Variants of a nanobody against a bacterial ArsC family reductase

The starting design was a 125-residue nanobody (VHH), modelled with all three of its binding loops (CDRs) against a surface formed mostly by loops and helices of a bacterial ArsC family reductase.

Target sequence: MAITLYGIKNCDTIKKARKWLDEAGIDYRFHDHRADGLNPDDLDSWLAKLGWEALLNSRGTTFRALPDEAKQGLDTAKARALLLENPAMIKRPLLDRDGELTLGFKADHYQSLFSR

Starting design: QVQLVETGGGLVQPGGSLRLSCTASGFTIFDSEMNWVRQAPGKGLEWLSGIEPGSDTTYYADSVKGRFTISRDNAKNTLYLQMNSLQPDDTAVYFCAKDAEPFEYTTYGHGFDIWGQGTQVTVSS

Here is the predicted structure of the unmutated complex.
């Protein structure tokens, strides 16, 4: 099973998720959008699977700072452009388990995902 | 236990400057989306400035752009707001605030999960 955790390395929620995965003995790769870049093909896949409304963080600092016209009439294409320019607006962490995507981190949710 | 404590407010004349400080306990400001917001008498919250986790990327509302500067000192776990060219309509209680995790949105719509008691800034002759 290929497991990748996506986000921004210096983020408290990412650190919590990584600590949980490490303590659970899960073999995973961490992908930092800033250090490792944002692959547009990956972003397109996430948008197709989750929808832009789920993926775009419209409650954070980066979104608040956008001009009003950039926030109007959002659709997949506009969200894609915003996210490529501003990876900090991608909700984090994003967990990919062989194409099964999970947004956000709660320890009991991860426990449920990795239970057999 | 998590806490934010603002200091540095006070009375200042129009055109003056103040530097606000916000010290965090129980979490690391470098790892968080940190913001300054204010509330003028009888008004709602106004977002002023923010800084991204793990970088020097900063943002400003148009109302304060060019006059206010957000920064942080990671060794002191402290956020700053340098305020220059202050005017009477900058009079408000100023808060530092940490953004909520995406799935912990509040009913107020501002998205902050931790903020302090605030510090009063008064700009008058």
């Amino acid at each position: 099973m290929a497991i990748t955790l996506y986000g921004i390395k210096n983020c408290d929620t990412i650190k919590k998720a990584r600590k949980w995965l490490d303590e659970a003995g899960i073999d995973y790769r961490f992908h930092d959008h800033r250090a490792d870049g944002l692959n547009p093909d990956d972003l397109d896949s996430w948008l197709a699977k989750l929808g832009w409304e789920a993926l775009l963080n419209s409650r954070g600092t980066t979104f608040r700072a956008l001009p009003d016209e950039a926030k109007q009439g959002l659709d997949t294409a506009k969200a894609r452009a915003l996210l490529l320019e501003n990876p900090a607006m991608i909700k984090r962490p994003l967990l990919d388990r062989d194409g099964e995507l999970t947004l956000g981190f709660k320890a009991d949710h991860y426990q449920s995902l990795f239970s057999r | 236990q998590v806490q934010l404590v603002e200091t540095g407010g006070g009375l200042v004349q129009p055109g003056g400057s103040l530097r606000l400080s916000c010290t965090a306990s129980g979490f690391t400001i470098f790892d968080s989306e940190m913001n300054w917001v204010r509330q003028a008498p009888g008004k709602g919250l106004e977002w002023l400035s923010g800084i991204e986790p793990g970088s020097d990327t900063t943002y400003y509302a148009d109302s304060v752009k060019g006059r206010f500067t957000i920064s942080r000192d990671n060794a002191k776990n402290t956020l700053y707001l340098q305020m220059n060219s202050l005017q009477p309509d900058d009079t408000a209680v100023y808060f530092c605030a940490k953004d909520a995790e995406p799935f912990e949105y509040t009913t107020y719509g501002h998205g902050f999960d931790i903020w302090g008691q605030g510090t009063q800034v008064t700009v008058s002759s």

All structures and binding outcomes here were computed, with no experimental measurement behind them. Numbering runs sequentially along each chain rather than by an antibody scheme, and residues belong to the binder unless marked as the target's.

In CDR1, F30 and D31 lay against the target stretch from N10 to K15, while E33 formed a salt bridge with target R92. CDR2 held target R34 through the E52 side chain and the backbone of P53 and G54. N35, W47, Y59, D99 and F112 gathered around target T61, T62, R64 and A65, and P102 and F103 of CDR3 reached target K91, L103 and G104. This design was the first running best, and each step was made on the running best of the time.

Step 1. With D31K and G54S, the modelled complex seemed far more loosely bound. D31 had formed a salt bridge with target K15 and a backbone hydrogen bond with target D12, and the G54 backbone had bonded to target R34. The variant could not be placed reliably. Lysine would bring a positive charge up to target K15, and serine might strain a turn suited to glycine, but their effects were not separated. Neither was kept.

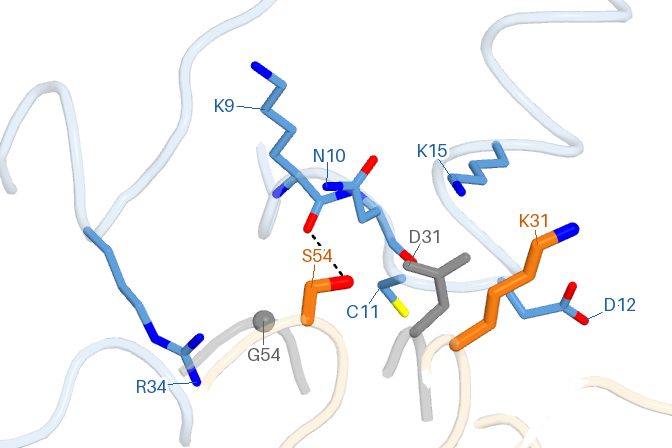
D31K and G54S near target N10, D12, K15 and R34, with old side chains in gray, new ones in orange and target residues in blue. Here and below, any dashes link polar atoms that lie close in one sampled model; the text goes by what most predictions agree on, which may be fewer bonds.

Step 2. The I51L, E52Y, K98N and D99L variant was predicted to bind much more weakly than the running best and was dropped. E52 had paired with target R34 and D99 with target R64, whereas I51 and K98 had made little or no contact. No dependable pose emerged. Removing the acidic partners of these arginines was a likely cause.

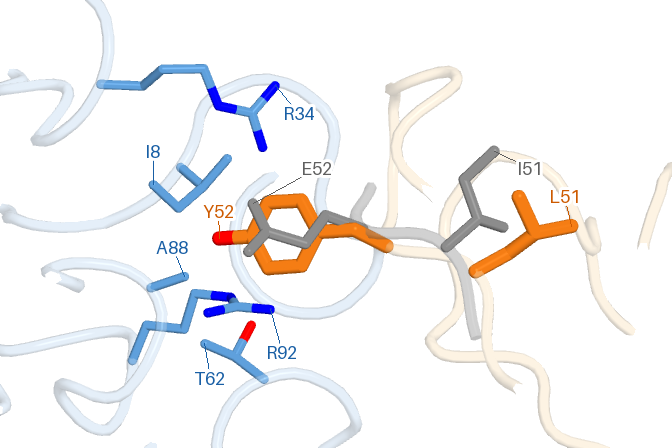
E52Y and I51L, shown with target R34, T62, A88 and R92.

Step 3. Relative to the running best, E33R, G50D, I51V and Y105F greatly weakened the predicted association, and they were discarded. E33 had bonded to the backbone of target T61 and paired with target R92, which an arginine would be expected to repel. The other replaced residues had only grazed the target. With the new pose uncertain, crowding by aspartate at position 50 was also possible.

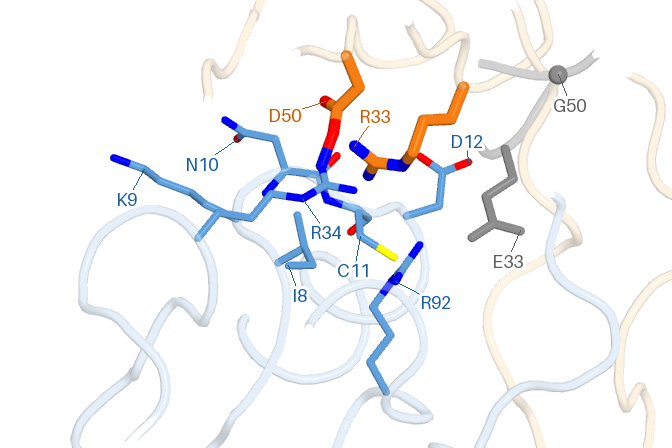
E33R and G50D, shown with target C11, D12, R34 and R92.

Step 4. Swapping in S32A, Y59E, D99Y and Y105L left the nanobody a weaker predicted binder, so the starting design stayed. Y59 had rested on target T61, T62 and A65, and D99 had bonded to target T61 and R64. S32 and Y105 had contributed little contact. The new geometry was unresolved, but tyrosine at position 99 could not have supplied the salt bridge to target R64, which may account for part of the loss.

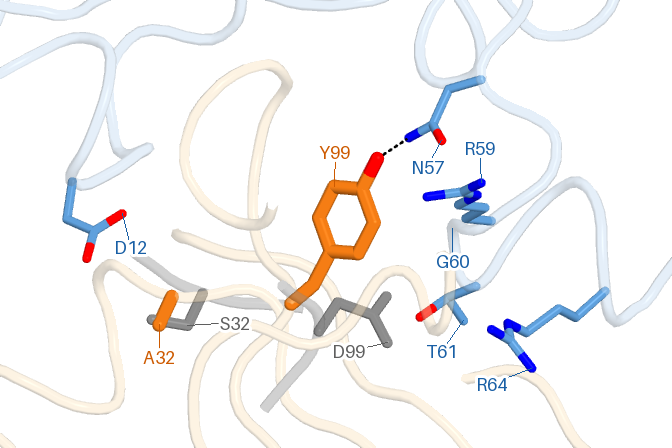
D99Y and S32A, shown with target D12, R59, T61 and R64.

Step 5. With P53Y, Y59V, E101L and F103Q, the computed complex appeared much looser, and the set was rejected. All the original residues had met the target: P53 at target R34, Y59 around target T62, E101 at target T13, and F103 at target L103 and G104. The variant had no well-defined placement, and with CDR2 and CDR3 disturbed together, no single change could be blamed.

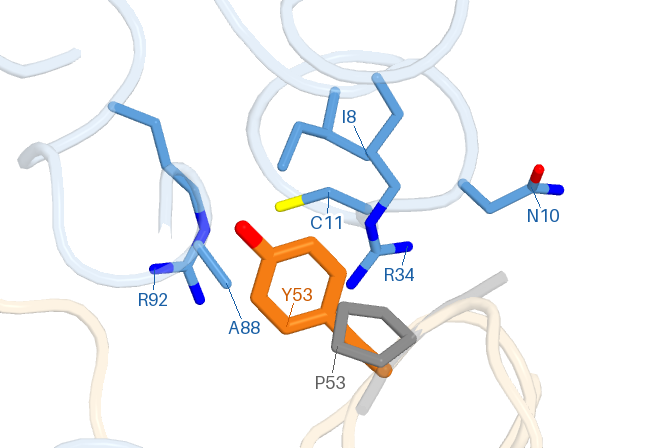
P53Y among target I8, N10, C11, R34 and R92.

Step 6. The D31P variant was expected to show far weaker binding than the running best and was not kept. D31 had nestled against target N10, C11, D12 and K15. Proline has no charge to offer target K15, and its ring could distort the backbone that had bonded to target D12. No reliable structure confirmed either explanation, but this lone change marked position 31 as sensitive.

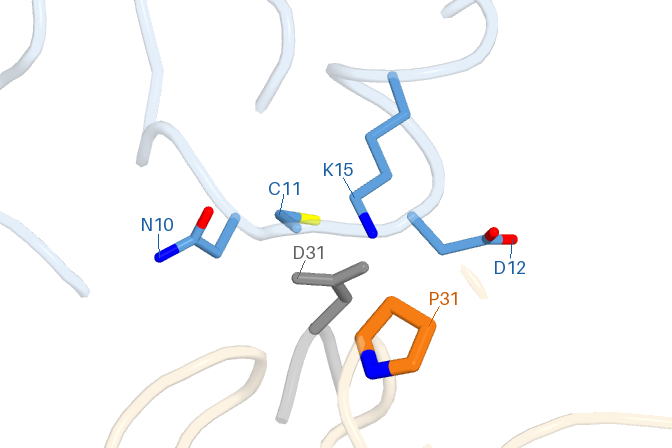
D31P beside target N10, C11, D12 and K15.

Step 7. Relative to the running best, D31H, P53S, G111E and F112Q sharply weakened the modelled association, and none went forward. The changes removed the acid facing target K15, the proline whose backbone met target R34, and the aromatic ring lying against target R64. They also added a side chain where G111 had skirted target R59 and R64. Any of these could have mattered, and the resulting pose was too uncertain to interpret.

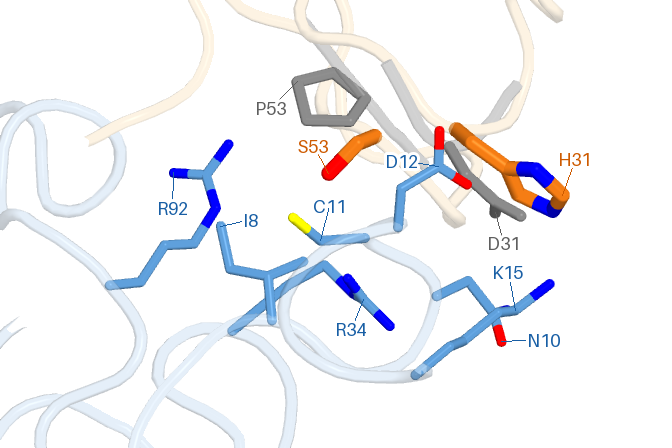
D31H and P53S, shown with target N10, C11, D12, K15 and R34.

Step 8. Swapping in D31P, D99L, F103W and Y105R gave a much weaker predicted binder, which was set aside. Its contacts could not be assigned. D31P alone had produced a large loss in step 6, so this result said little about removing the D99 salt bridge to target R64, enlarging F103, or placing an arginine near target R59.

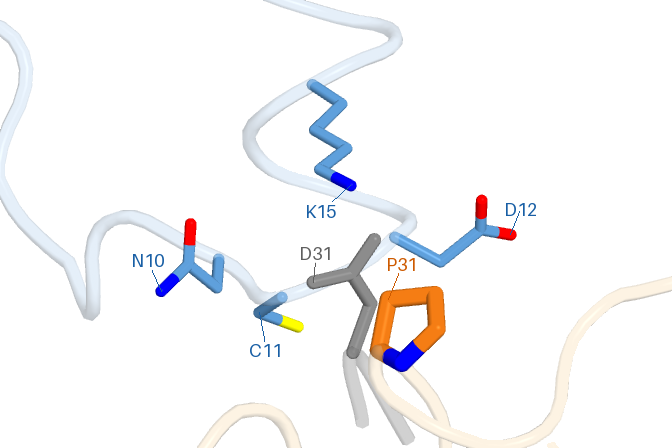
D31P, shown with target N10, C11, D12 and K15.

Step 9. With E101F, the predicted complex seemed more loosely bound, and glutamate was retained. E101 had hydrogen-bonded to target T13. Phenylalanine lay against target T13 and R92 but could not form that bond, and elsewhere D31 lost contact with target N10 and F103 with target L103. The ring's packing apparently did not make up for these losses in a polar part of the site.

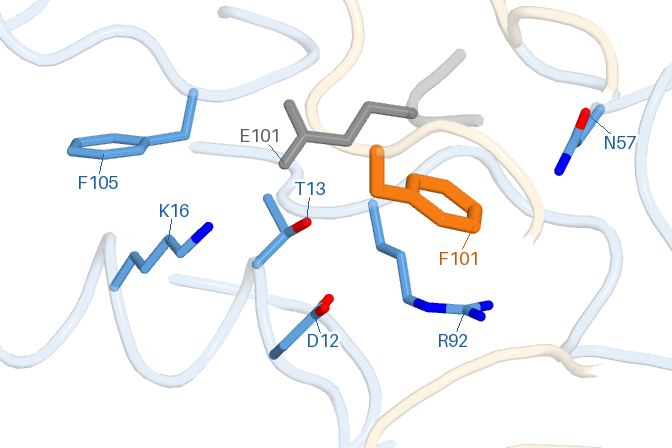
E101F near target D12, T13, K16 and R92.

Step 10. The G50D, E52D, Y59F and Y105F variant was computed to bind far more weakly than the running best, which remained the starting design. No trustworthy pose was obtained. Aspartate at position 52 kept the charge but may have been too short to reach target R34 and T62. At position 50, it added bulk and charge where glycine had sat close to target T61. The effects were not isolated.

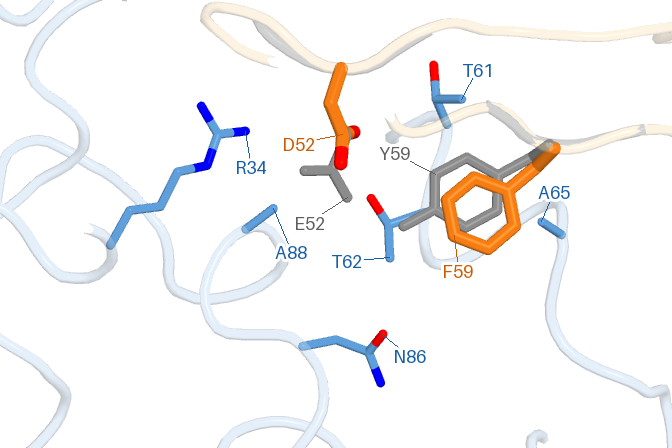
Y59F and E52D laid onto the earlier design's pose, with target R34, T61, T62 and A65.

Step 11. Relative to the running best, D31T, S32D, E33D and Y59G strengthened the predicted association, and this variant became the running best. T31 kept the backbone bond to target D12 but lacked the salt bridge to target K15. D32 brought a like charge near target D12, and D33 still paired with target R92. G59 gave up most of the tyrosine's packing, and target T61 changed partners, losing its bonds to position 33, N35 and D99 while gaining a bond to the I51 backbone and contact with E52. P53 also met target C11. A closer seating of CDR2 may have outweighed the less favorable charges in CDR1.

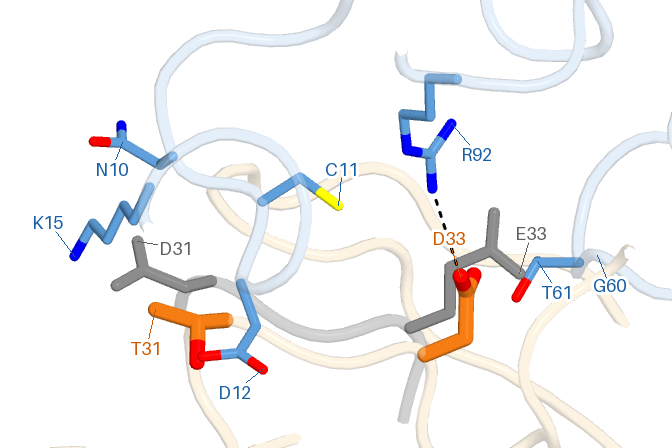
D31T and E33D, shown with target D12, K15, T61 and R92.

Step 12. Swapping in G59Y left the nanobody a weaker binder in the prediction, so glycine stayed. The tyrosine again covered target T61, T62 and A65, and N35 and D99 regained their bonds to target T61. However, I51 and E52 lost their hold on target T61, and S55 lost a hydrogen bond to target R34. This single reversal supported a share for Y59G in the previous gain, perhaps because the bulky ring held CDR2 away from the target.

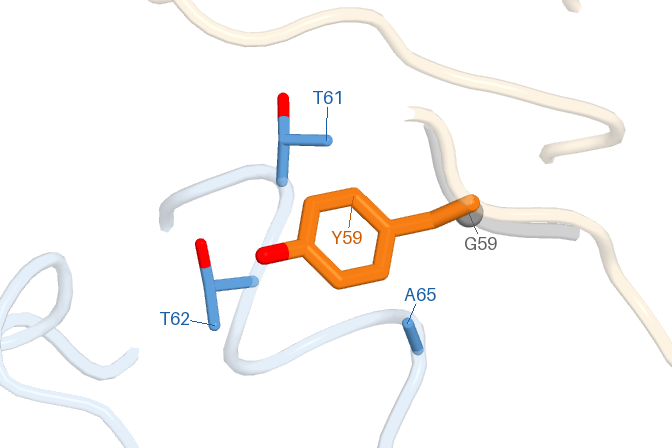
G59Y beside target T61, T62 and A65.

Step 13. With G50S and F103Y, the modelled complex seemed far more loosely bound, and both were dropped. G50 had lightly touched target T61, and F103 had rested on target G104. The variant lacked a reliable pose. Each change added only a small polar group, suggesting that at least one of these sites had little room or no partner for a hydroxyl.

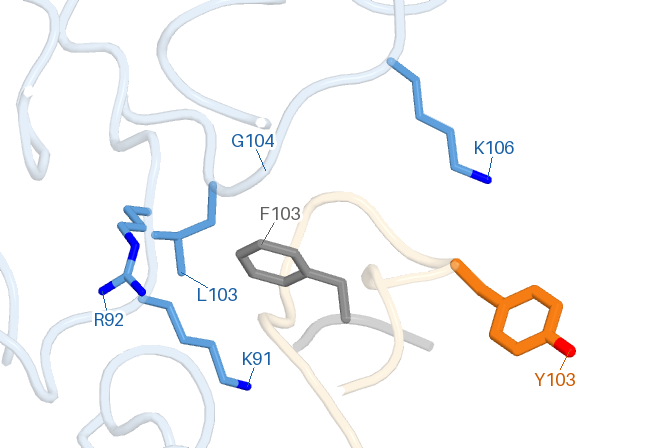
F103Y laid onto the earlier design's pose, with target K91, L103, G104 and K106.

Step 14. The F30H and T106W variant was predicted to show weaker binding than the running best and was not adopted. F30 had leaned on target N10, whereas histidine made no lasting contact. Position 106 did not engage the target with either side chain. The lost packing at position 30 was the more visible explanation, although D33 gained a bond to the backbone of target T61 and tryptophan could have acted indirectly.

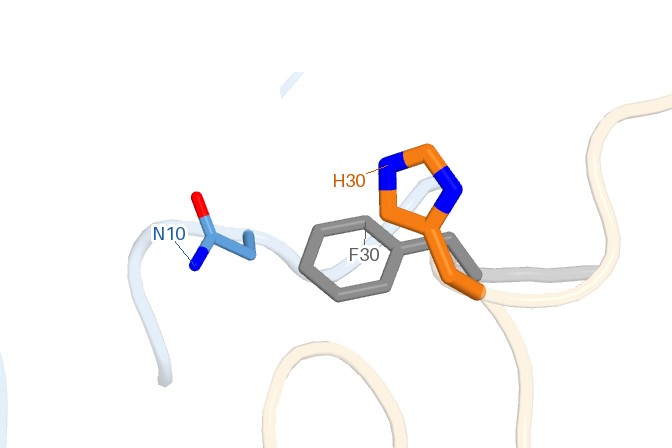
F30H beside target N10.

Step 15. Relative to the running best, I51L and E101T weakened the computed association, and neither was retained. L51 preserved the backbone bond to target T61. T101 removed a negative charge that had come to lie near target D12, but only brushed target T13. D33 traded its salt bridge to target R92 for a bond to the backbone of target T61, while T31 lost target K15 and N35 lost target R64. Those losses may have outweighed any relief of repulsion.

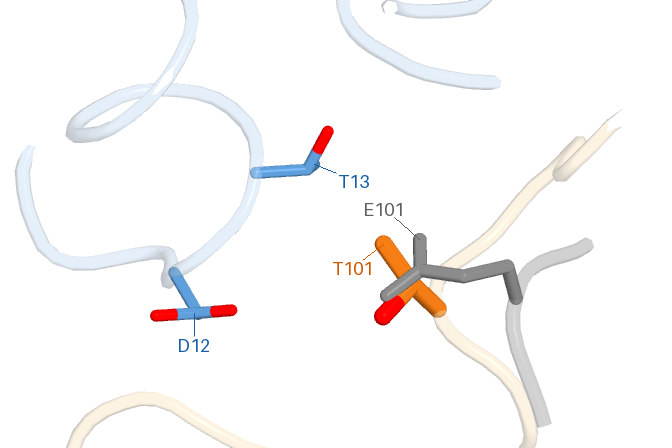
E101T beside target D12 and T13.

Step 16. Swapping in T31D made the nanobody a stronger predicted binder and gave a new running best. Aspartate restored the salt bridge to target K15 and kept the backbone bond to target D12, despite sitting near that residue's like charge. The backbones of G109 and H110 gained bonds to target R59, while P53 left target C11. The recovered charge pair was the likeliest benefit, implying that step 11 had improved in spite of D31T.

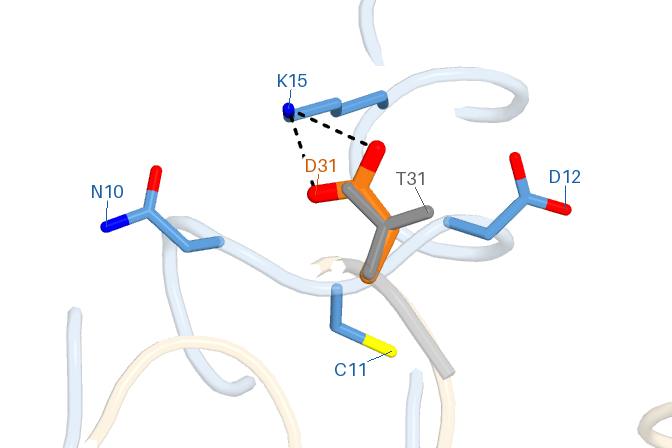
T31D beside target N10, C11, D12 and K15.

Step 17. With E52Y, the predicted complex appeared much more loosely bound, and E52 was kept. The glutamate had paired with target R34, hydrogen-bonded to target T62 and lain against target T61. The variant could not be positioned with confidence, but a bulky neutral ring presumably could not fill those roles. This change, part of a group in step 2, was here enough by itself for a large loss.

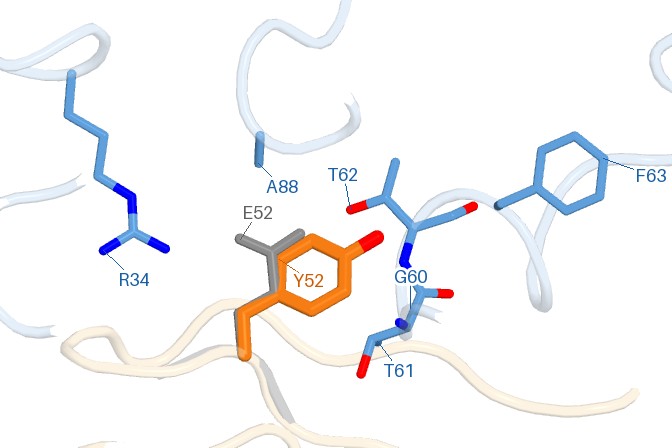
E52Y laid onto the earlier design's pose, with target R34, T61, T62 and A88.

Step 18. The D32S and E101D variant was expected to show stronger binding than the running best, and it took that place. D32 and E101 had both sat near the negative charge of target D12. S32 instead hydrogen-bonded to it, and the shorter D101 merely grazed target T13. D31 no longer crowded the charge of target D12 and regained target N10 and C11. D33 exchanged its salt bridge to target R92 for a bond to the backbone of target T61, and G109 lost target R59. Reduced repulsion plausibly explained the gain, although neither change was tested alone.

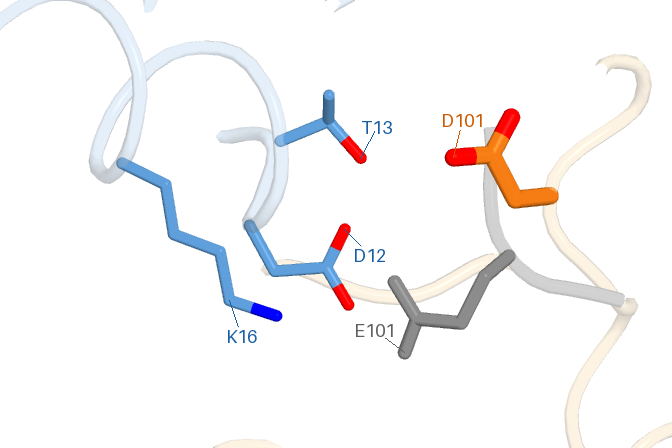
E101D near target D12, T13 and K16.

The step 18 variant was the best design overall, with far stronger predicted binding than the start. Its net changes were E33D, Y59G and E101D, since positions 31 and 32 had returned to their original residues. Its interface was modelled with confidence and included salt bridges absent at the start, from K98 to target D12 and from E104 to target K106.

Final design: QVQLVETGGGLVQPGGSLRLSCTASGFTIFDSDMNWVRQAPGKGLEWLSGIEPGSDTTGYADSVKGRFTISRDNAKNTLYLQMNSLQPDDTAVYFCAKDADPFEYTTYGHGFDIWGQGTQVTVSS

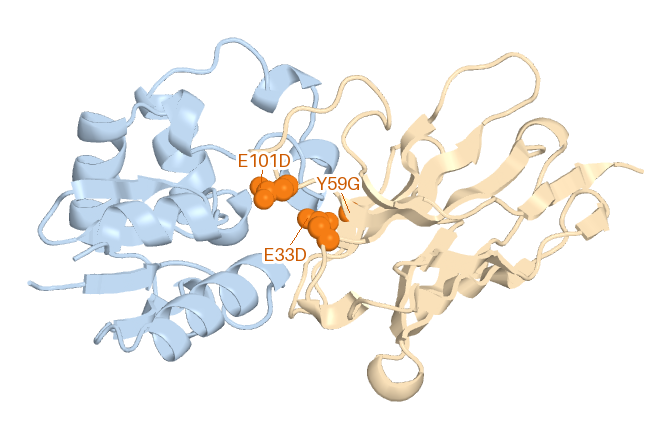
The whole final complex, with the target in pale blue, the binder in pale orange and the side chains that differ from the start as orange spheres.

The predictions favored a binder that met this largely basic site with well-placed acids. Single changes gave the clearest support to aspartate at position 31, facing target K15, and glutamate at position 52, facing target R34 and T62. D99 paired with target R64, although it was only ever replaced alongside other residues. Extra negative charge near target D12 appeared unhelpful: the best arrangement had serine at position 32 and short aspartates at positions 33 and 101.

Near target T61, the predictions favored glycine over tyrosine at position 59, and every variant that replaced G50 fared badly, always in combination with other changes. Aromatic packing came from F30 on target N10, W47 and F112 on target R64, and F103 on target K91, L103 and G104. The choices most clearly disfavored were proline at position 31, tyrosine at position 52 or 59, and phenylalanine at position 101. Less direct evidence also argued against positive side chains at positions 31 and 33, where they would face the target's own lysine and arginine.